Mutating a nanobody against a Campylobacter phosphorelay protein

The target is a Campylobacter phosphorelay protein, or possibly one domain of it: SLDKLIVNLSRDDKFQSNSLELNRIFHNIKTASQYLDLSPIAKLSAIAEDITDRLKSNRTTGVKASNELIDWLLLVADQLQGYLDDIENDEIYLRILNPKIIAIPNEIFN

The starting binder is a nanobody (VHH) of 116 residues: EVKLVESGGGLVQPGGSLRLSCAASGSDFIIYIMGWYRQTPGKQRDLVADIALFGTTDYGDSVKGRFTISRDNTKNTVYLQMNSLKPEDTAVYYCYGWALNGAEYWGQGTQVTVSS

Backbone model:
Amino acid sequence: SLDKLIVNLSRDDKFQSNSLELNRIFHNIKTASQYLDLSPIAKLSAIAEDITDRLKSNRTTGVKASNELIDWLLLVADQLQGYLDDIENDEIYLRILNPKIIAIPNEIFN
Amino acid sequence: EVKLVESGGGLVQPGGSLRLSCAASGSDFIIYIMGWYRQTPGKQRDLVADIALFGTTDYGDSVKGRFTISRDNTKNTVYLQMNSLKPEDTAVYYCYGWALNGAEYWGQGTQVTVSS
């Protein structure tokens, strides 16, 4: 699941592979959302793609995602799932953005 | 108040190049995504290119391989290098910014005309 990939960014043996897979997942959500003209989903997934691209580009051993970034990514995943649930339930308006997402962590590495 | 100021438009021959710039001022929030849309008369604005804070880019299909977007975060400025220009690229080009709070910002537009 998306949550398991995110939580395991705290593990040395999973950081690189999970950063890469998360980047691909957020990219795919972004491109699908752009095709479907779902702007809030496209914007949020573009930010997640941008951040996970920075994670996957790190080549230093022993470096992993900070707890703050993991918490932030879990909020993003919950928000994206919420948007999908709203669409599946034919809601007129998508739910509002969780305000905690606005504050991107200053430190993304431990 | 947030202000996006474009520059660099003009008239150019087919096959030529132009470089557009857009500087943002007055924002209390990070403008996470910056980029360019273009519009021809009677049509909606189409994405040309955008770039996120750490450099992830997105391009419209018709400009891939010919246009390059870049960003200087110290100057809050986005650039669009437009190579191999075609008459179809003729449009008004609008600078665009999107902040995490959901706010969208638009420049006043700069005309690009590709004509022999």
């Amino acid at each position: 699941s998306l949550d398991k990939l995110i939580v395991n960014l705290s593990r040395d043996d999973k950081f690189q592979s999970n950063s890469l897979e998360l980047n691909r997942i957020f990219h795919n959500i972004k491109t699908a959302s752009q095709y479907l003209d779902l702007s809030p989903i496209a914007k949020l997934s573009a930010i997640a793609e941008d951040i996970t691209d920075r994670l996957k580009s790190n080549r230093t051993t022993g470096v992993k995602a900070s707890n703050e970034l993991i918490d932030w990514l879990l909020l993003v995943a919950d928000q994206l799932q919420g948007y999908l649930d709203d669409i599946e339930n034919d809601e007129i308006y998508l739910r509002i953005l969780n305000p905690k997402i606005i504050a991107i962590p200053n430190e993304i590495f431990n | 108040e947030v202000k996006l100021v474009e520059s660099g438009g003009g008239l150019v021959q087919p096959g030529g190049s132009l470089r557009l710039s857009c500087a943002a001022s007055g924002s209390d929030f990070i403008i996470y995504i910056m980029g360019w849309y273009r519009q021809t008369p009677g049509k909606q604005r189409d994405l040309v290119a955008d770039i996120a804070l750490f450099g992830t880019t997105d391009y419209g299909d018709s400009v891939k391989g010919r246009f390059t977007i870049s960003r200087d975060n110290t100057k809050n400025t986005v650039y669009l290098q437009m190579n191999s220009l075609k008459p179809e690229d003729t449009a008004v080009y609008y600078c665009y910014g999107w902040a995490l709070n959901g706010a969208e910002y638009w420049g006043q537009g700069t005309q690009v005309t590709v004509s022999s």

The site is mostly helical. Target I47, I51, I102 and I104 offer a hydrophobic surface, alongside acidic E49 and D50 and basic K30, K43 and R54. The nanobody's CDR2 loop gathers around target D50, hydrogen bonding to it through the backbone of F54, G55 and T56, while Y32 in CDR1 and W98 and L100 in CDR3 rest against target I47. Residues are numbered sequentially along each chain, not by an antibody scheme.

Every structure and binding effect described here is computed, and none is measured. Each variant carries mutations in the nanobody and is compared with the parent, the best design up to that point.

What happens with Y32K+T56H, in CDR1 and CDR2?

Result: The predicted effect is neutral, and the parent stays. K32 still meets target I104 but gives up the tyrosine's contacts with I47 and D50. H56 trades a side-chain hydrogen bond to target D50 for one to E49, keeps the backbone bond and reaches target D53. Nearby, binder D58 loses its bond to target Q34 and sits near the like-charged E49. Gains and losses may roughly cancel.

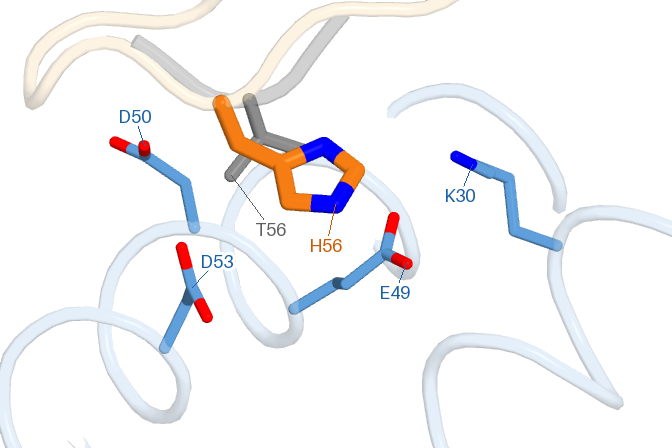
T56H is shown with the old side chain in gray, the new one in orange, and target K30, E49, D50 and D53 in blue. The close-ups each come from a single predicted structure, whose polar contacts are dashed; the description keeps to bonds found in a majority of the models.

What does an aromatic ring do in CDR2, as L53Y?

Result: The modelled interaction is about as strong as before, and the mutation is not kept. Leucine and tyrosine both only graze target D50, which may be why the exchange matters little.

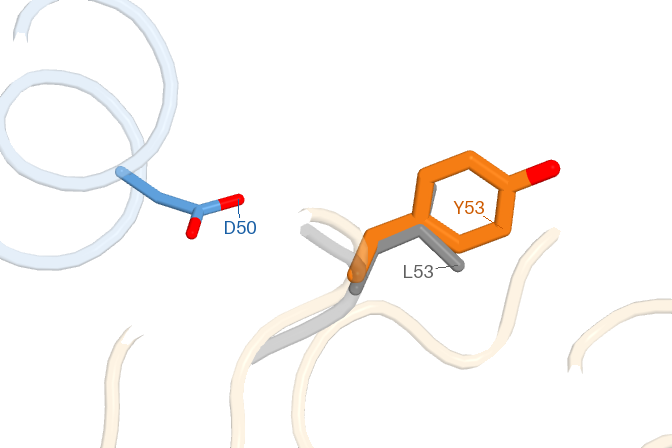
L53Y is shown beside target D50.

How does the CDR2 pair F54M+D58L fare?

Result: A large predicted loss. In the parent, the F54 ring lies against target D50, I51 and R54, and D58 forms a salt bridge with target K30. The variant cannot be placed reliably, so it is unclear whether the flexible methionine, the lost charge or both are responsible.

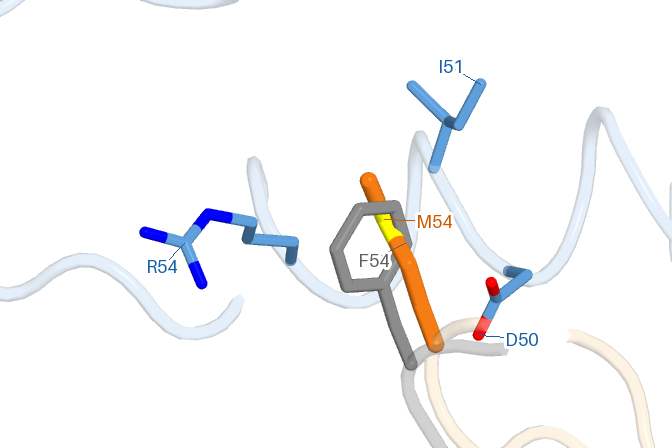
F54M is shown with target D50, I51 and R54.

What if an acid leaves CDR2 and another enters CDR3, with D58A+Y96D?

Result: Predicted binding is essentially unchanged, so the parent remains. A58 loses the salt bridge to target K30 and the hydrogen bond to Q34, while D96 turns a hydrogen bond with target K43 into a salt bridge. Binder I33 and Y37 also pick up contacts with that lysine, plausibly making up the difference.

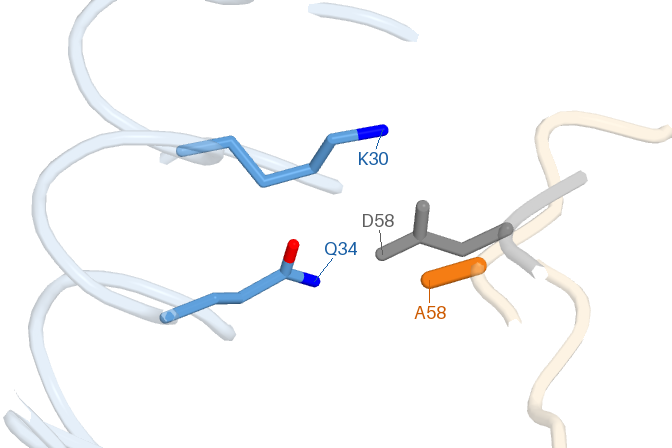
D58A is shown with target K30 and Q34.

What comes of N101F in CDR3?

Result: This variant is expected to be a much weaker binder. N101 only brushes target I102, and no dependable pose emerges with phenylalanine, so the contacts do not explain the loss.

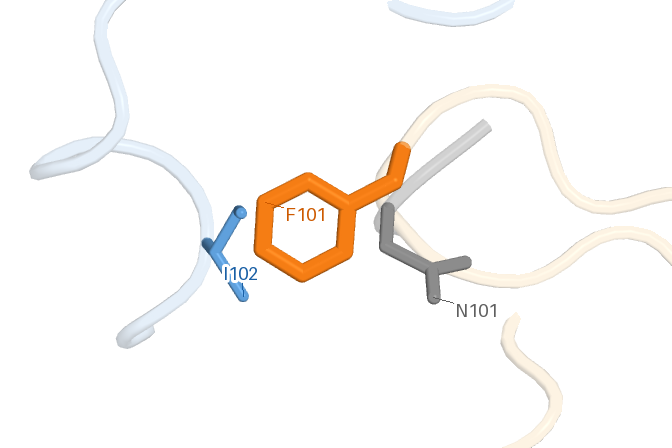
N101F is laid onto the parent's pose, next to target I102.

How about changing two aromatic residues, with Y32F+F54I?

Result: The modelled interaction gets far weaker, and the binding geometry becomes uncertain. F32 lacks the hydroxyl with which tyrosine can bond to target D50, and I54 puts a branched chain where a flat ring meets target I51 and R54. Since the K32 variant loses that hydrogen bond at no net cost, suspicion leans toward position 54.

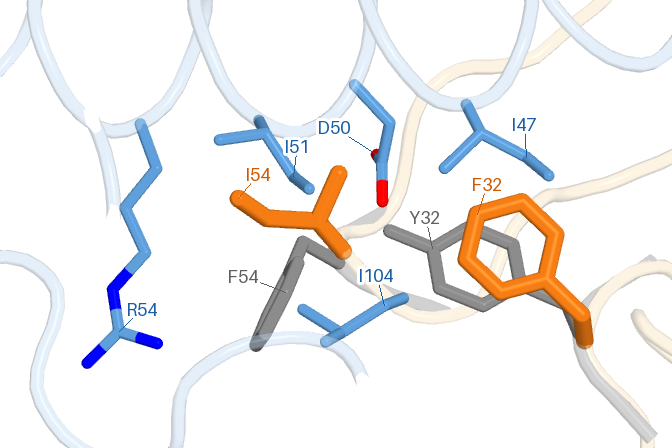
Y32F+F54I is laid onto the parent's pose, with target I47, D50, I51, R54 and I104.

What does L100F do in CDR3?

Result: The predicted effect is negative. The parent's leucine nestles among target I47, I102 and I104. Phenylalanine is also hydrophobic, but its larger, rigid ring may fit that surface poorly; there is no trustworthy pose to confirm this.

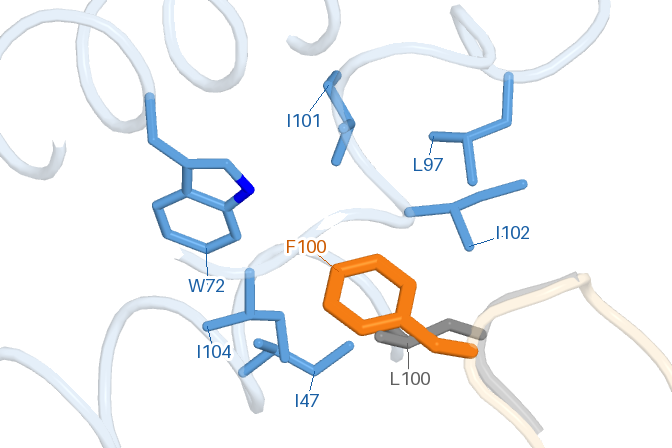
L100F is shown among target I47, W72, L97, I101, I102 and I104.

Where does F54V+Y96R lead?

Result: To a large predicted loss, with no settled pose. Valine probably cannot cover what the ring covers on target I51 and R54, and arginine brings a positive charge to a position that had hydrogen bonded with target K43, itself positive. Either could hurt.

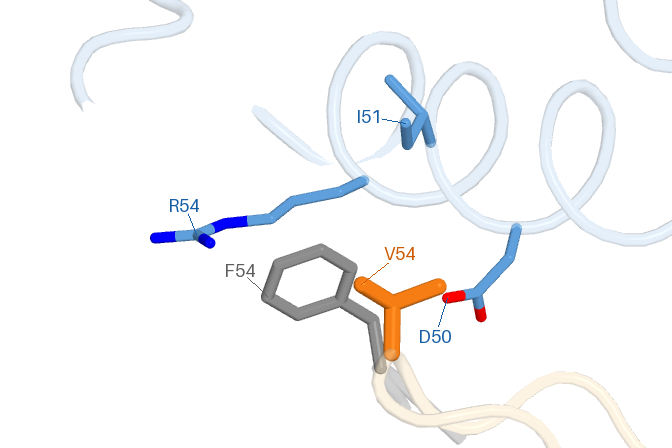
F54V is overlaid on the parent's pose, with target D50, I51 and R54.

And with a different companion mutation, F54V+N101T?

Result: Again a far weaker binder is expected, and its placement is unresolved. R96 is thus not needed for a V54 variant to fail. Yet valine is not isolated as the cause, because binder position 101 is sensitive too, despite its faint contact with target I102.

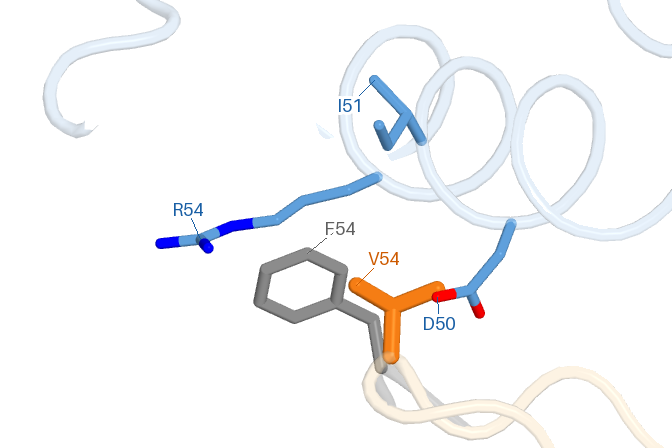
F54V from this variant is set on the parent's pose, beside target D50, I51 and R54.

What follows from I33W+N101L, in CDR1 and CDR3?

Result: The predicted effect is strongly negative. I33 sits just within reach of target K43 and A46, where tryptophan may be too bulky, and binder N101 is again replaced. Without a credible pose, the two effects cannot be separated.

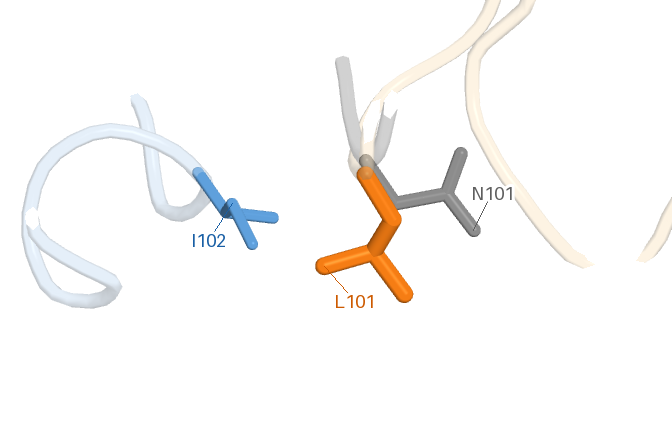
N101L is laid onto the parent's pose, near target I102.

What about exchanging one ring for another in CDR2 and CDR3, with F54Y+Y96H?

Result: The modelled interaction gets stronger, and this variant becomes the parent. Y54 keeps the phenylalanine's contacts and adds a hydrogen bond to target R54. H96 loses the hydrogen bond to target K43, but binder I33 now leans on that lysine, and binder N101 on target I102. Keeping a ring at 54 while adding a hydroxyl is a plausible source of the gain, though neither mutation is tested alone.

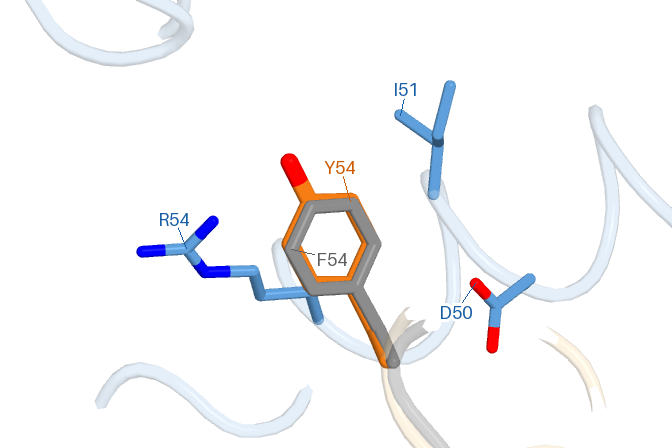
F54Y is shown with target D50, I51 and R54.

How does CDR2 take A52L+L53M?

Result: The variant is expected to bind far more weakly and has no well-defined pose. In the parent, the small A52 sits against target D50, and the L53 backbone now hydrogen bonds to the same residue. A leucine at 52 could push the loop away from this aspartate.

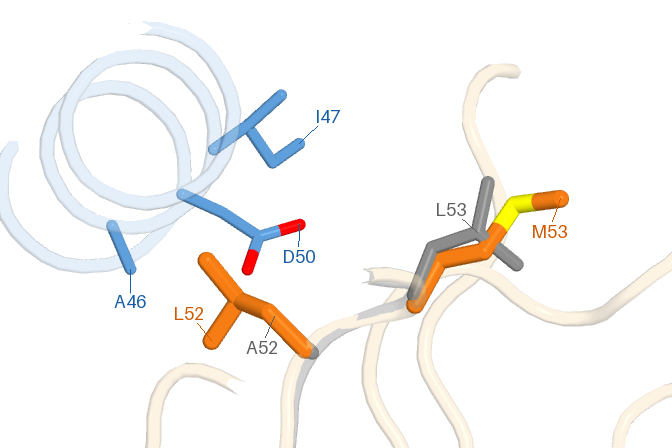
A52L+L53M is laid onto the parent's pose, with target A46, I47 and D50.

What if that leucine comes with a return to phenylalanine, as A52L+Y54F?

Result: Another large predicted loss, again with uncertain placement. F54 lacks the hydroxyl available to target R54, but the starting design docks without it. Crowding by A52L, shared with the previous variant, is the likelier explanation.

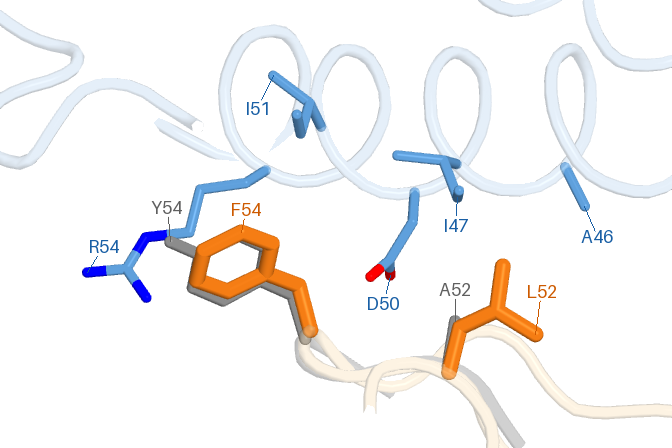
A52L+Y54F is shown with target A46, I47, D50, I51 and R54.

What does proline do in this loop, as L53P?

Result: The modelled interaction gets weaker. Proline has no backbone NH to donate, and the hydrogen bond from position 53 to target D50 disappears. Binder Y32 also loses its packing against target D50, and binder I33 against target K43, suggesting that the disturbance spreads.

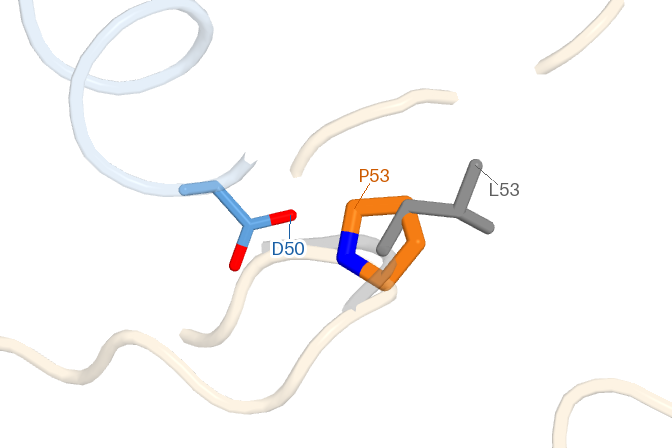
L53P is shown beside target D50.

How does Y32L+L53K compare with the parent?

Result: A much weaker binder is expected, and no reliable complex emerges. Leucine removes the ring lying on target I47 and I104, along with the hydroxyl near D50. Lysine could in principle keep the backbone bond at 53, and an earlier variant tolerates losing the ring at 32, so the cause remains open.

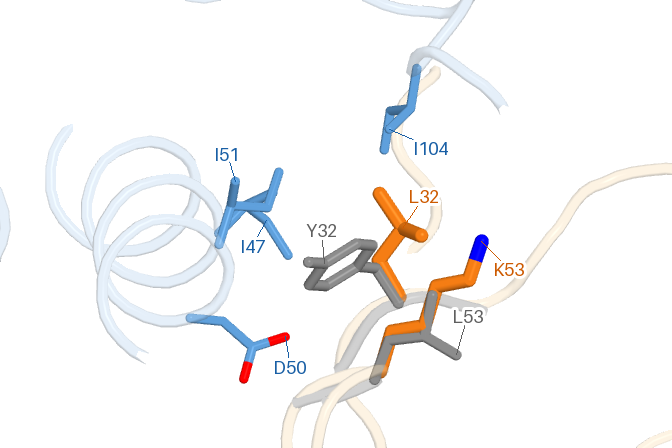
Y32L+L53K is shown with target I47, D50, I51 and I104.

What happens with L53Y+W98F, in CDR2 and CDR3?

Result: A large predicted gain, making this the new parent. Y53 keeps the backbone bond to target D50, and the smaller F98 stays on target K43 while leaving I47. Binder Y54 now reaches target I108, and binder I33 slips off target K43. These modest shifts do not readily explain so large a gain. L53Y alone is neutral in the starting design, which hints at W98F or the combination, but the parent has changed since then.

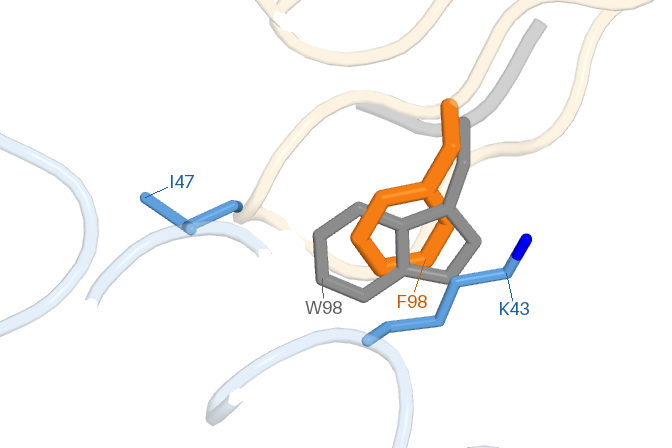
W98F is shown with target K43 and I47.

What is the effect of Y32P+L100F, in CDR1 and CDR3?

Result: Predicted binding falls steeply, and the pose is undetermined. Proline removes the side chain that engages target I47, D50 and I104, and may bend CDR1. L100F, already unfavorable alone, replaces a leucine that now lies on target I47, I101 and I104.

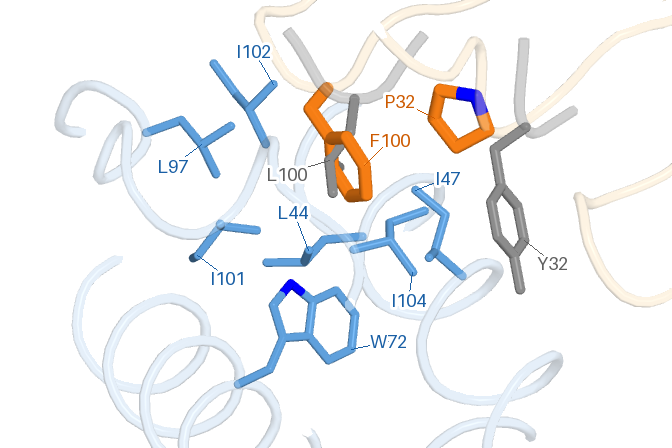
Y32P+L100F is shown with target L44, I47, W72, L97, I101, I102 and I104.

What does a larger ring do in CDR1, as Y32W?

Result: The predicted effect is positive, and the mutation is kept. W32 retains contact with target I47 and I104 and still hydrogen bonds to D50, presumably through its indole NH. Its packing moves from target D50 to I51, and binder F98 now meets target I47. The broader ring seems to cover more hydrophobic surface without sacrificing the polar bond.

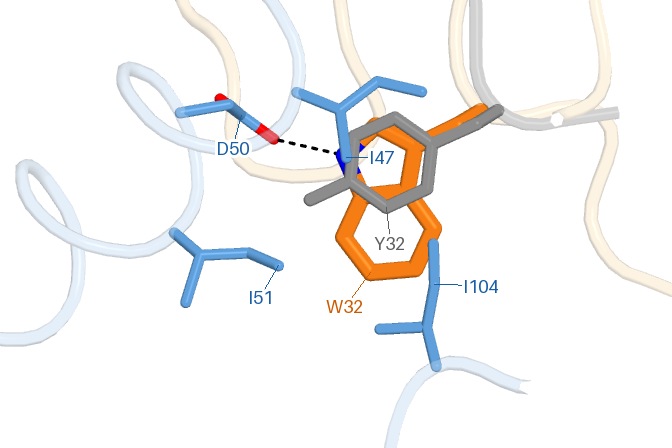
Y32W is shown with target I47, D50, I51 and I104.

The best design overall carries Y32W+L53Y+F54Y+Y96H+W98F, has a confidently modelled interface, and is expected to be a far stronger binder than the starting design: EVKLVESGGGLVQPGGSLRLSCAASGSDFIIWIMGWYRQTPGKQRDLVADIAYYGTTDYGDSVKGRFTISRDNTKNTVYLQMNSLKPEDTAVYYCHGFALNGAEYWGQGTQVTVSS

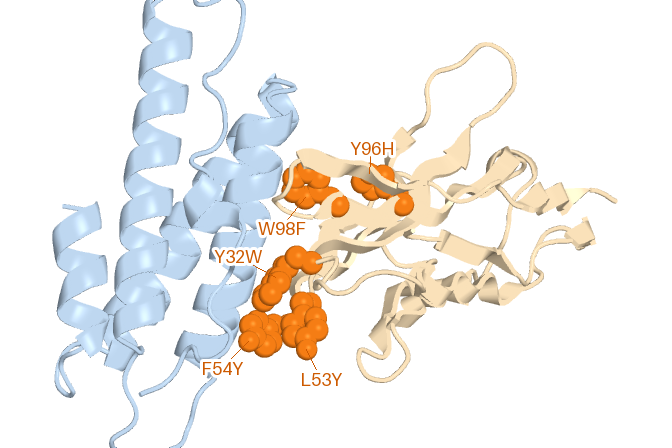
The whole final complex is shown with the target in pale blue, the binder in pale orange, and side chains that differ from the start as orange spheres.

What, then, does this target want from a binder? The predictions favor a CDR2 loop fitted closely around target D50, with backbone hydrogen bonds from binder positions 53 to 56 and a small alanine at 52. They favor an aromatic ring at binder 54, lying on target I51, R54 and I108. Tyrosine is the one carried forward, although its hydrogen bond to target R54 is absent from the final model.

Over the hydrophobic surface around target I47 and I104, the predictions favor tryptophan at binder 32, which combines breadth with a hydrogen bond donor, and leucine at 100. Phenylalanine at 98 does well in company with tyrosine at 53. The polar links from binder 58 and 96 to target K30 and K43 appear more negotiable.

The predictions disfavor proline at binder 53 and phenylalanine at 100 or 101, each tested alone. Less certainly, because the mutations come in pairs, they also argue against leucine at 52, a non-aromatic residue at 54, leucine or proline at 32, tryptophan at 33, and the other replacements tried for N101.